# Tuning an antibody Fv against a MerR family regulator

The target is a MerR family transcriptional regulator from Bacteroidota, possibly just one domain of it. The site is mostly helical, with adjoining loop and strand segments, and mixes acidic side chains with a hydrophobic patch.

Target sequence: MTNNEYITLASLCDHYQIEMTFIEDLKNNDLLEITYLENAPCIHQEALRHLEKMFRLHQDLQINVAGIDAVFHLLNQVEDLQHQIQNLQHRLQIYE

Starting Fv: VH: QVQLVQSGAEVKKPGSSVKVSCKASGYTLLNSYINWVRQAPGQGLEYLGIINFFKGKPNYNEKFKGRVTITADKSTSTAYMELSSLRSEDTAVYYCARSRRLTEGYFINFSVWGQGTMVTVSS VL: DVVMTQSPLSLPVTLGQPASISCRSSQSLLNSNGHNLLYWFQQRPGQSPRRLIYQASARDSGVPDRFSGSGSGTDFTLKISRVEAEDVGVYYCMQLLEFPYTFGQGTKLEIK

A model of the two together, with the target as the first chain:
Amino acid sequence: MTNNEYITLASLCDHYQIEMTFIEDLKNNDLLEITYLENAPCIHQEALRHLEKMFRLHQDLQINVAGIDAVFHLLNQVEDLQHQIQNLQHRLQIYE
Amino acid sequence: QVQLVQSGAEVKKPGSSVKVSCKASGYTLLNSYINWVRQAPGQGLEYLGIINFFKGKPNYNEKFKGRVTITADKSTSTAYMELSSLRSEDTAVYYCARSRRLTEGYFINFSVWGQGTMVTVSS
Amino acid sequence: DVVMTQSPLSLPVTLGQPASISCRSSQSLLNSNGHNLLYWFQQRPGQSPRRLIYQASARDSGVPDRFSGSGSGTDFTLKISRVEAEDVGVYYCMQLLEFPYTFGQGTKLEIK
Repeated sequence: MTNNEYITLASLCDHYQIEMTFIEDLKNNDLLEITYLENAPCIHQEALRHLEKMFRLHQDLQINVAGIDAVFHLLNQVEDLQHQIQNLQHRLQIYE
Repeated sequence: QVQLVQSGAEVKKPGSSVKVSCKASGYTLLNSYINWVRQAPGQGLEYLGIINFFKGKPNYNEKFKGRVTITADKSTSTAYMELSSLRSEDTAVYYCARSRRLTEGYFINFSVWGQGTMVTVSS
Repeated sequence: DVVMTQSPLSLPVTLGQPASISCRSSQSLLNSNGHNLLYWFQQRPGQSPRRLIYQASARDSGVPDRFSGSGSGTDFTLKISRVEAEDVGVYYCMQLLEFPYTFGQGTKLEIK
């Protein structure tokens, strides 16, 4: 068992029924960072939600790695626009 | 699988400019950033700047501002670094390296490096 | 600019013995999310740099388990538990907290 911040790939693949070939595809396309702790391949828990998103897109919607990248691009655009809106709303509240 | 392939070695005279290319092989560069780093012979690594590949927006190390121009061509998946007013101390190997944005502010940094481009500045 | 200072700059080591490289930053590298934005790279002779350790302590895939990173804030260490011949090269720390990103001077590891 790794420390509380990391989860082994073995545990993830067993728990979520993820194929190792999918993990390899993500690593090879620079969409996942794998670290070694106590000689076991792991991912950081903070990355787990990104992996879960990518897995659901792949498994449930049949989206390939290129499509996952496009989805992330759009999500990042939304996030950036939301930050812009919050900043503008703050400036408007200052004048009110 | 992502690879970065750089243009070949260049020999330049002082006062001229050089443009090094960095071609990414892969399907998409939507969330990719290309970093530029150099290394003079026998010396350490020095950071030049970065470009958001999709938006084409660069940021430069202030040390090189005014002499370095970083651009991207989405149609050929190629980033460029141009260094002007070359001096002998600009003799170095120039590297590109990829960083990638995932979501929620999470990045994968410097995971893929180009093979390097030797630029020699001599009179 | 954040100044990164490595020591030693030259590190001759006997095969099979441990090696330790120190990296110190002029300011804390801990970001608001609790990550130390300190990276370690290995450059073998004639090759491009290769990422070894990300976020101070996370060993990259394909990196032997004899490599480990530690430290927080301003003081960081790269350790090699048993140096092998393939470990010859220059090791760089790099901070990614503040633009422009900056490297340490490098530590040249040699077999004596």

All structures and binding effects here are computed and would need confirming by experiment. Numbering is sequential along each chain, not by an antibody scheme. Each variant is built on and compared with the parent sequence, meaning the best design so far.

## 1. Heavy-chain S111T and light-chain S61D

Heavy-chain S111 hydrogen-bonds to target D30, and light-chain S61 shares a backbone hydrogen bond with target I34. The predicted effect of the replacements on binding is an improvement, and both carry forward.

Both bonds survive, while D61 also meets target K27 and Y36, forming a salt bridge and a hydrogen bond respectively. These additions plausibly explain the gain, though neither replacement is tested alone.

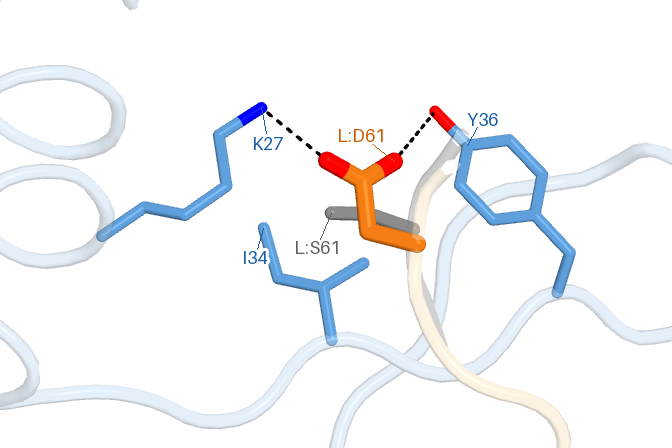
Light-chain S61D, with the old side chain in gray, the new one in orange, and target K27, I34 and Y36 in blue. These views use one predicted model apiece and draw its polar contacts as dashes; a bond that most other predictions lack is treated as absent in the text.

## 2. Heavy-chain G26E and light-chain Y54A

Heavy-chain G26 has no lasting target contact, whereas light-chain Y54 rests against target E33 and hydrogen-bonds to T35. The pair weakens predicted binding, so the parent sequence stays.

E26 finds no partner, and A54 only grazes target E33. Losing the tyrosine's ring and hydroxyl is the likely cost, although several heavy-chain hydrogen bonds also disappear.

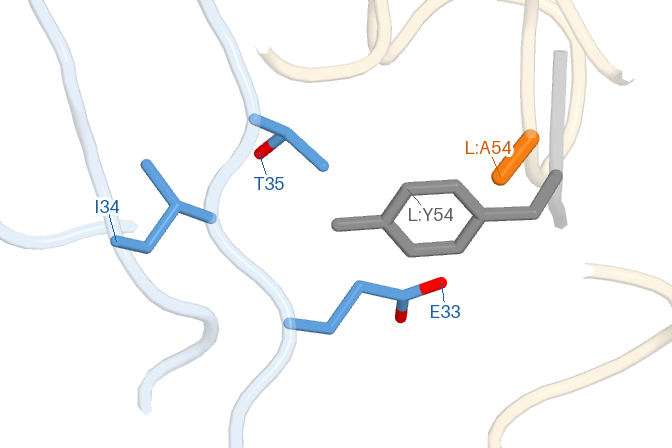
Light-chain Y54A beside target E33, I34 and T35.

## 3. Heavy-chain F54Y and T111V

F54 lies against target H73, and T111 hydrogen-bonds to target D30. This variant's modelled hold is neither appreciably firmer nor looser, and it is not kept.

Y54 makes the same contact, so its hydroxyl seems to add little. Valine cannot keep the bond to target D30, suggesting that the bond is dispensable or its loss is offset.

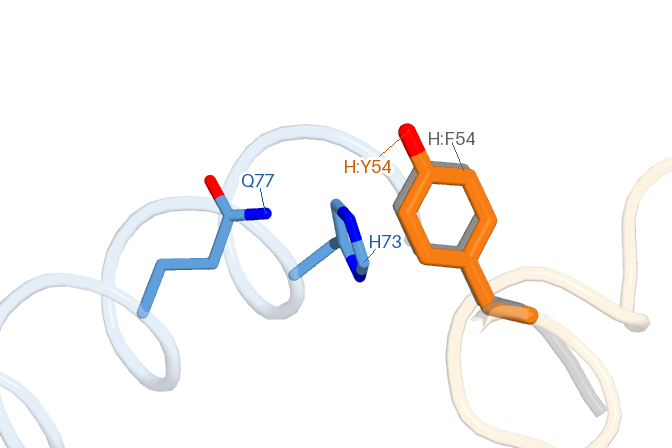
Heavy-chain F54Y beside target H73 and Q77.

## 4. Heavy-chain L102H and I108K

In CDR-H3, L102 nestles against target L31, H50 and F72, with its backbone bonded to N76. I108 covers target L31, L32 and E33. Predicted affinity after these replacements is greatly reduced, and both are dropped.

The variant cannot be placed reliably on the target, so its contacts are unknown. Polar or charged groups probably suit these largely hydrophobic contacts poorly, since they must shed water to occupy them.

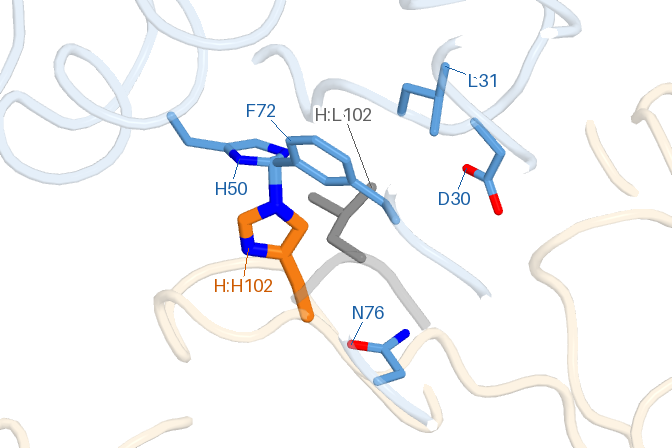
Heavy-chain L102H with target L31, H50, F72 and N76.

## 5. Heavy-chain Y106R and F107D

Y106 hydrogen-bonds to target E33 and leans on H50, while F107 only brushes target E33. The replacements make computed binding much weaker, and the parent sequence stands.

No dependable bound structure emerges. Exchanging neighboring aromatics for charged residues may remove contact surface and disturb the shape of CDR-H3.

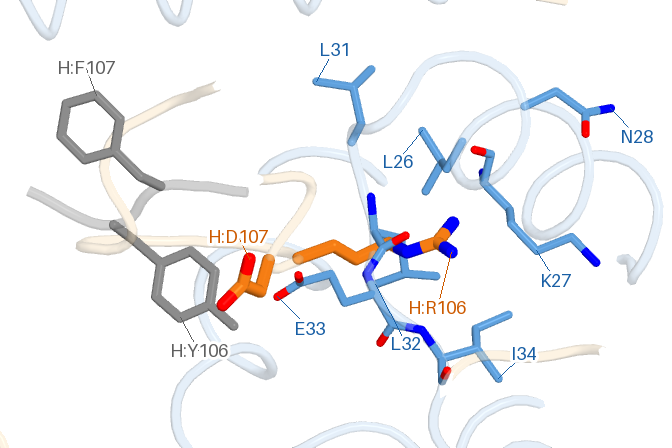
Heavy-chain Y106R and F107D laid onto the parent sequence's pose, near target L31, L32, E33 and I34.

## 6. Heavy-chain R100I and R101S

R100 forms a salt bridge with target D69, bonds to the N29 and D30 backbones, and lies along D30 and L31. R101 pairs with target E79 and D80 and hydrogen-bonds to N76. With these replacements, predicted binding drops sharply, and neither is retained.

The binding geometry becomes uncertain. Removing two positive charges that face an acidic surface is a likely cause.

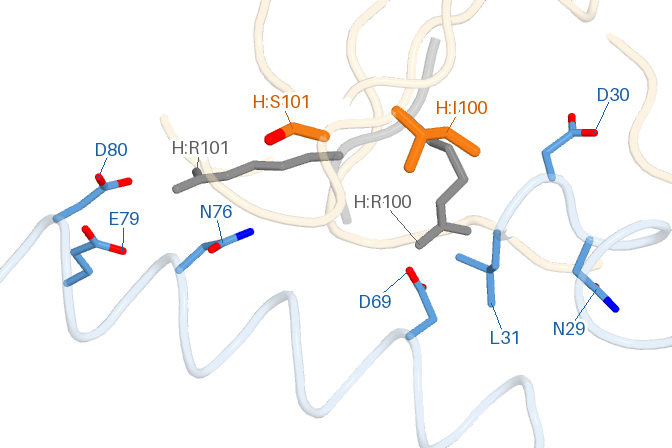
Heavy-chain R100I and R101S with target D30, D69, N76, E79 and D80.

## 7. Heavy-chain R100G and light-chain R59K

Heavy-chain R100 links target D69 to the N29 and D30 backbones. Light-chain R59 rests on target Y36 and bonds to its backbone. The expected effect on binding is a large reduction, so the variant is set aside.

There is no trustworthy complex to inspect. Lysine preserves charge, whereas glycine removes it and adds flexibility, making R100G the likelier culprit.

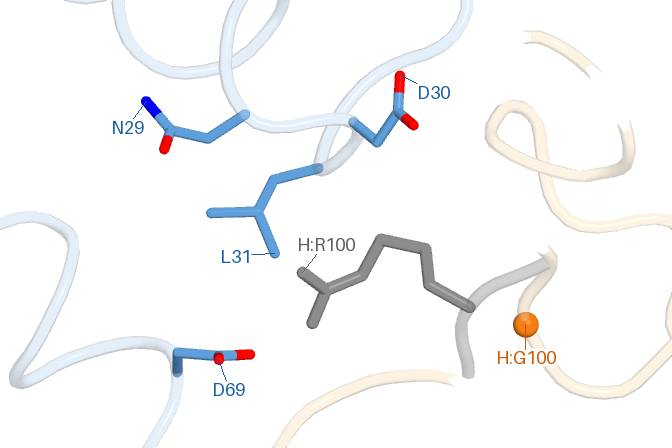
Heavy-chain R100G laid onto the parent sequence's pose, with target N29, D30, L31 and D69.

## 8. Heavy-chain R100K and L102I

R100 supplies the salt bridge to target D69, and L102 occupies the patch formed by target L31, H50 and F72. The pair strengthens predicted binding and joins the parent sequence.

K100 keeps the salt bridge and the bond to the target N29 backbone, while I102 keeps leucine's partners. Heavy-chain N31 gains bonds to target H73 and N76 but loses one to D69. A subtly better fit is possible, though the contacts do not clearly explain the gain.

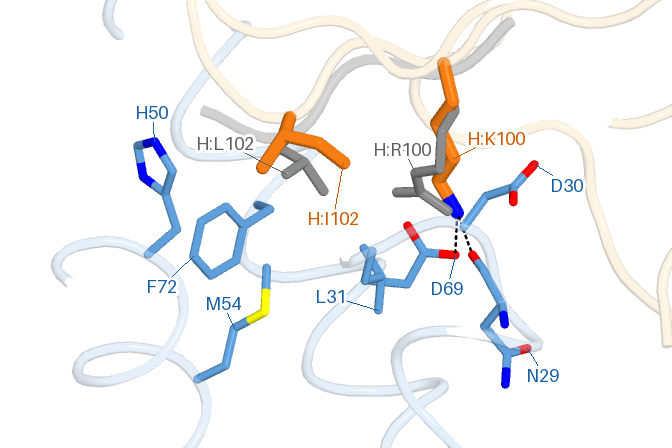
Heavy-chain L102I and R100K with target N29, D30, L31, H50, D69 and F72.

## 9. Heavy-chain K100R and T111S

Both replacements restore starting residues. K100 contacts target N29, D30 and D69, and T111 bonds to target D30. Against the parent sequence, the modelled hold is looser, so K100 and T111 stay.

R100 regains its bond to the target D30 backbone and S111 still bonds to D30, so local contacts do not explain the decline. Elsewhere, light-chain Y54 loses its bond to target T35. The result supports K100, T111 or their combination.

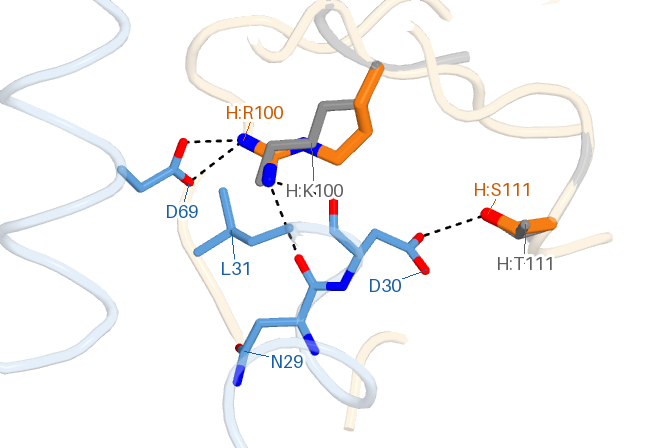
Heavy-chain K100R and T111S near target N29, D30, L31 and D69.

## 10. Heavy-chain I102L and light-chain H35N

Heavy-chain I102 touches target L31, H50 and F72. Light-chain H35 contacts target H44 and hydrogen-bonds to E46. Predicted affinity is essentially unchanged, and the parent sequence stays.

L102 covers the same patch, and N35 keeps the bond to target E46. Leucine and isoleucine appear roughly interchangeable here, unless the two replacements offset each other.

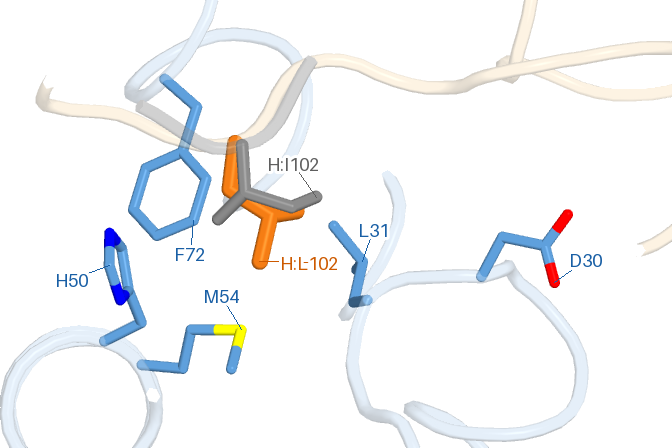
Heavy-chain I102L with target L31, H50, M54 and F72.

## 11. Heavy-chain R101G and F107Y

R101 lies against target N76 and forms salt bridges with E79 and D80, while F107 skims target E33. The replacements make computed binding far weaker and are discarded.

No reliable placement is found. F107Y merely adds a hydroxyl, so suspicion falls on losing R101, consistent with variant 6, though neither variant isolates it.

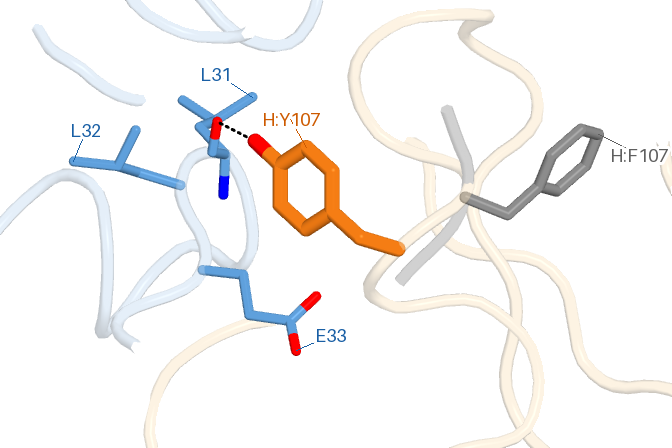
Heavy-chain F107Y near target L31, L32 and E33.

## 12. Heavy-chain N31H and I108R

N31 hydrogen-bonds to target H73 and N76, and I108 spans the target loop from D30 to E33. Given these replacements, predicted binding drops steeply, and neither carries forward.

The bound arrangement is unresolved. As in variant 4, a long cation may be a poor substitute for I108 despite the nearby acids, although the bulkier histidine could contribute.

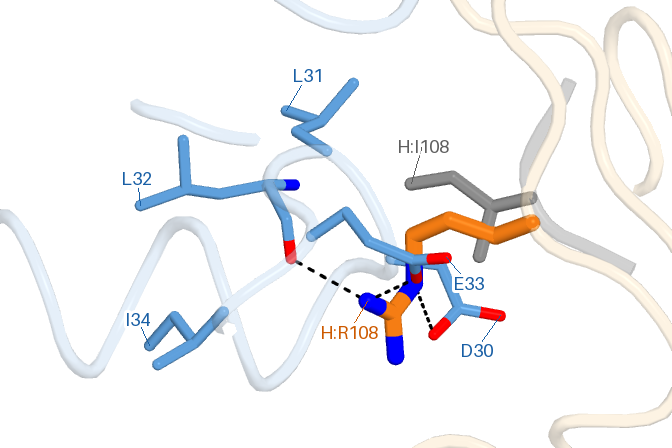
Heavy-chain I108R along target D30 through I34.

## 13. Heavy-chain I102Y and V112N

I102 sits against target L31, H50 and F72, with a backbone bond to N76. V112 has only a glancing contact with target D30. The computed effect on binding is a large reduction, leaving the parent sequence in place.

Y102 reaches target M54 and bonds to the L31 backbone, but loses F72 and N76. N112 remains marginal. Tyrosine may be too bulky to sit as isoleucine does, displacing the loop.

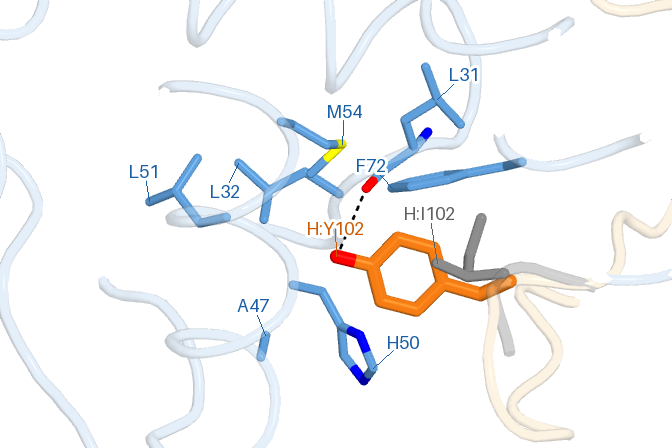
Heavy-chain I102Y among target L31, H50, M54 and F72.

## 14. Heavy-chain T103S and light-chain N33R

Heavy-chain T103 rests on target H50, and light-chain N33 scarcely reaches target E46. The pair strengthens modelled binding, and both are kept.

S103 hydrogen-bonds to target H50 and R33 forms a salt bridge with target E46, although heavy-chain I102 loses its backbone bond to target N76. Arginine's reach and charge plausibly suit the acidic edge of the site, but either replacement could drive the gain.

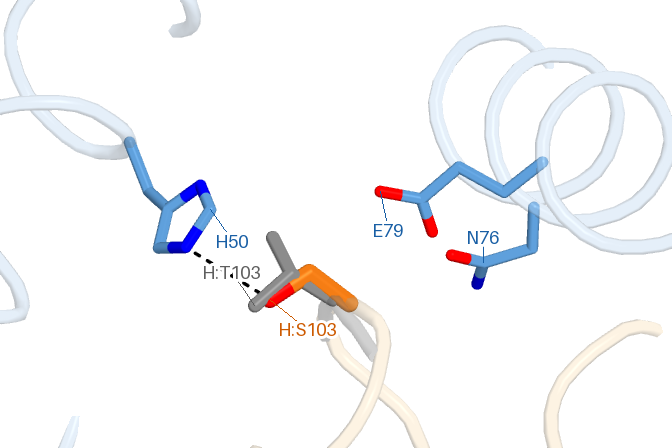
Heavy-chain T103S with target H50, N76 and E79.

## 15. Heavy-chain N31L and G105D

N31 hydrogen-bonds to target H73, N76 and the D69 backbone, while G105 has no persistent partner. The predicted hold is about as firm as before, so the variant is not adopted.

The new leucine lies against target D69, F72 and H73, and D105 stays unengaged. Nonpolar contact may compensate for the lost hydrogen bonds.

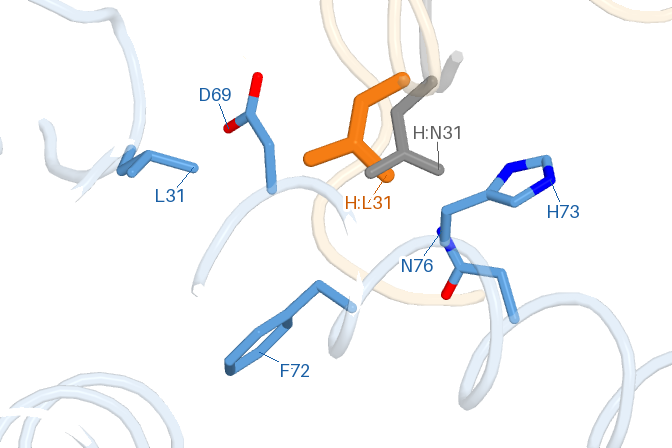
Heavy-chain N31L with target D69, F72, H73 and N76.

## The resulting design and what the target favors

Variant 14 is the best overall, carrying heavy-chain R100K, L102I, T103S and S111T with light-chain N33R and S61D. Its predicted binding is far better than the starting Fv's, with moderate confidence in the modelled interface.

Final Fv: VH: QVQLVQSGAEVKKPGSSVKVSCKASGYTLLNSYINWVRQAPGQGLEYLGIINFFKGKPNYNEKFKGRVTITADKSTSTAYMELSSLRSEDTAVYYCARSKRISEGYFINFTVWGQGTMVTVSS VL: DVVMTQSPLSLPVTLGQPASISCRSSQSLLNSRGHNLLYWFQQRPGQSPRRLIYQASARDDGVPDRFSGSGSGTDFTLKISRVEAEDVGVYYCMQLLEFPYTFGQGTKLEIK

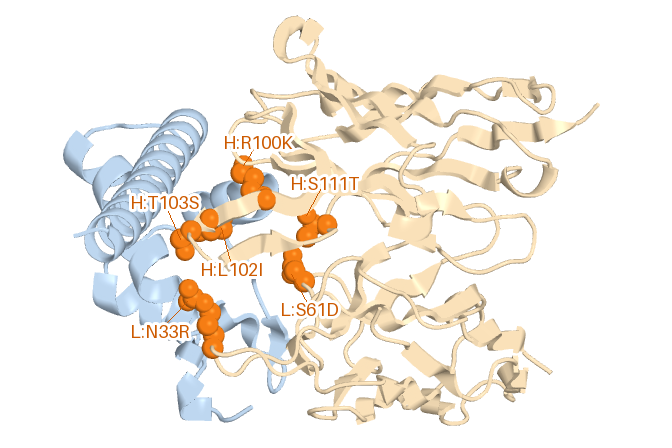
The final complex, with the target pale blue, the binder pale orange, and side chains that differ from the start as orange spheres.

The predictions favor a CDR-H3 that combines positive charge with compact hydrophobic side chains, although paired replacements make each assignment an inference. On the heavy chain, that means K100 facing target D69, R101 facing target E79 and D80, isoleucine or leucine at 102 against target L31, H50 and F72, and I108 along the target loop. Heavy-chain S103 and Y106 both meet target H50.

On the light chain, the predictions favor keeping Y54 against target E33 and T35 and adding complementary charges, with R33 opposite target E46 and D61 opposite target K27. They argue against removing the heavy-chain cations at 100 and 101, putting a polar ring at 102, or introducing charges at 106 through 108. Even on this acidic surface, positive charge appears useful only where it reaches a partner without displacing a hydrophobic contact.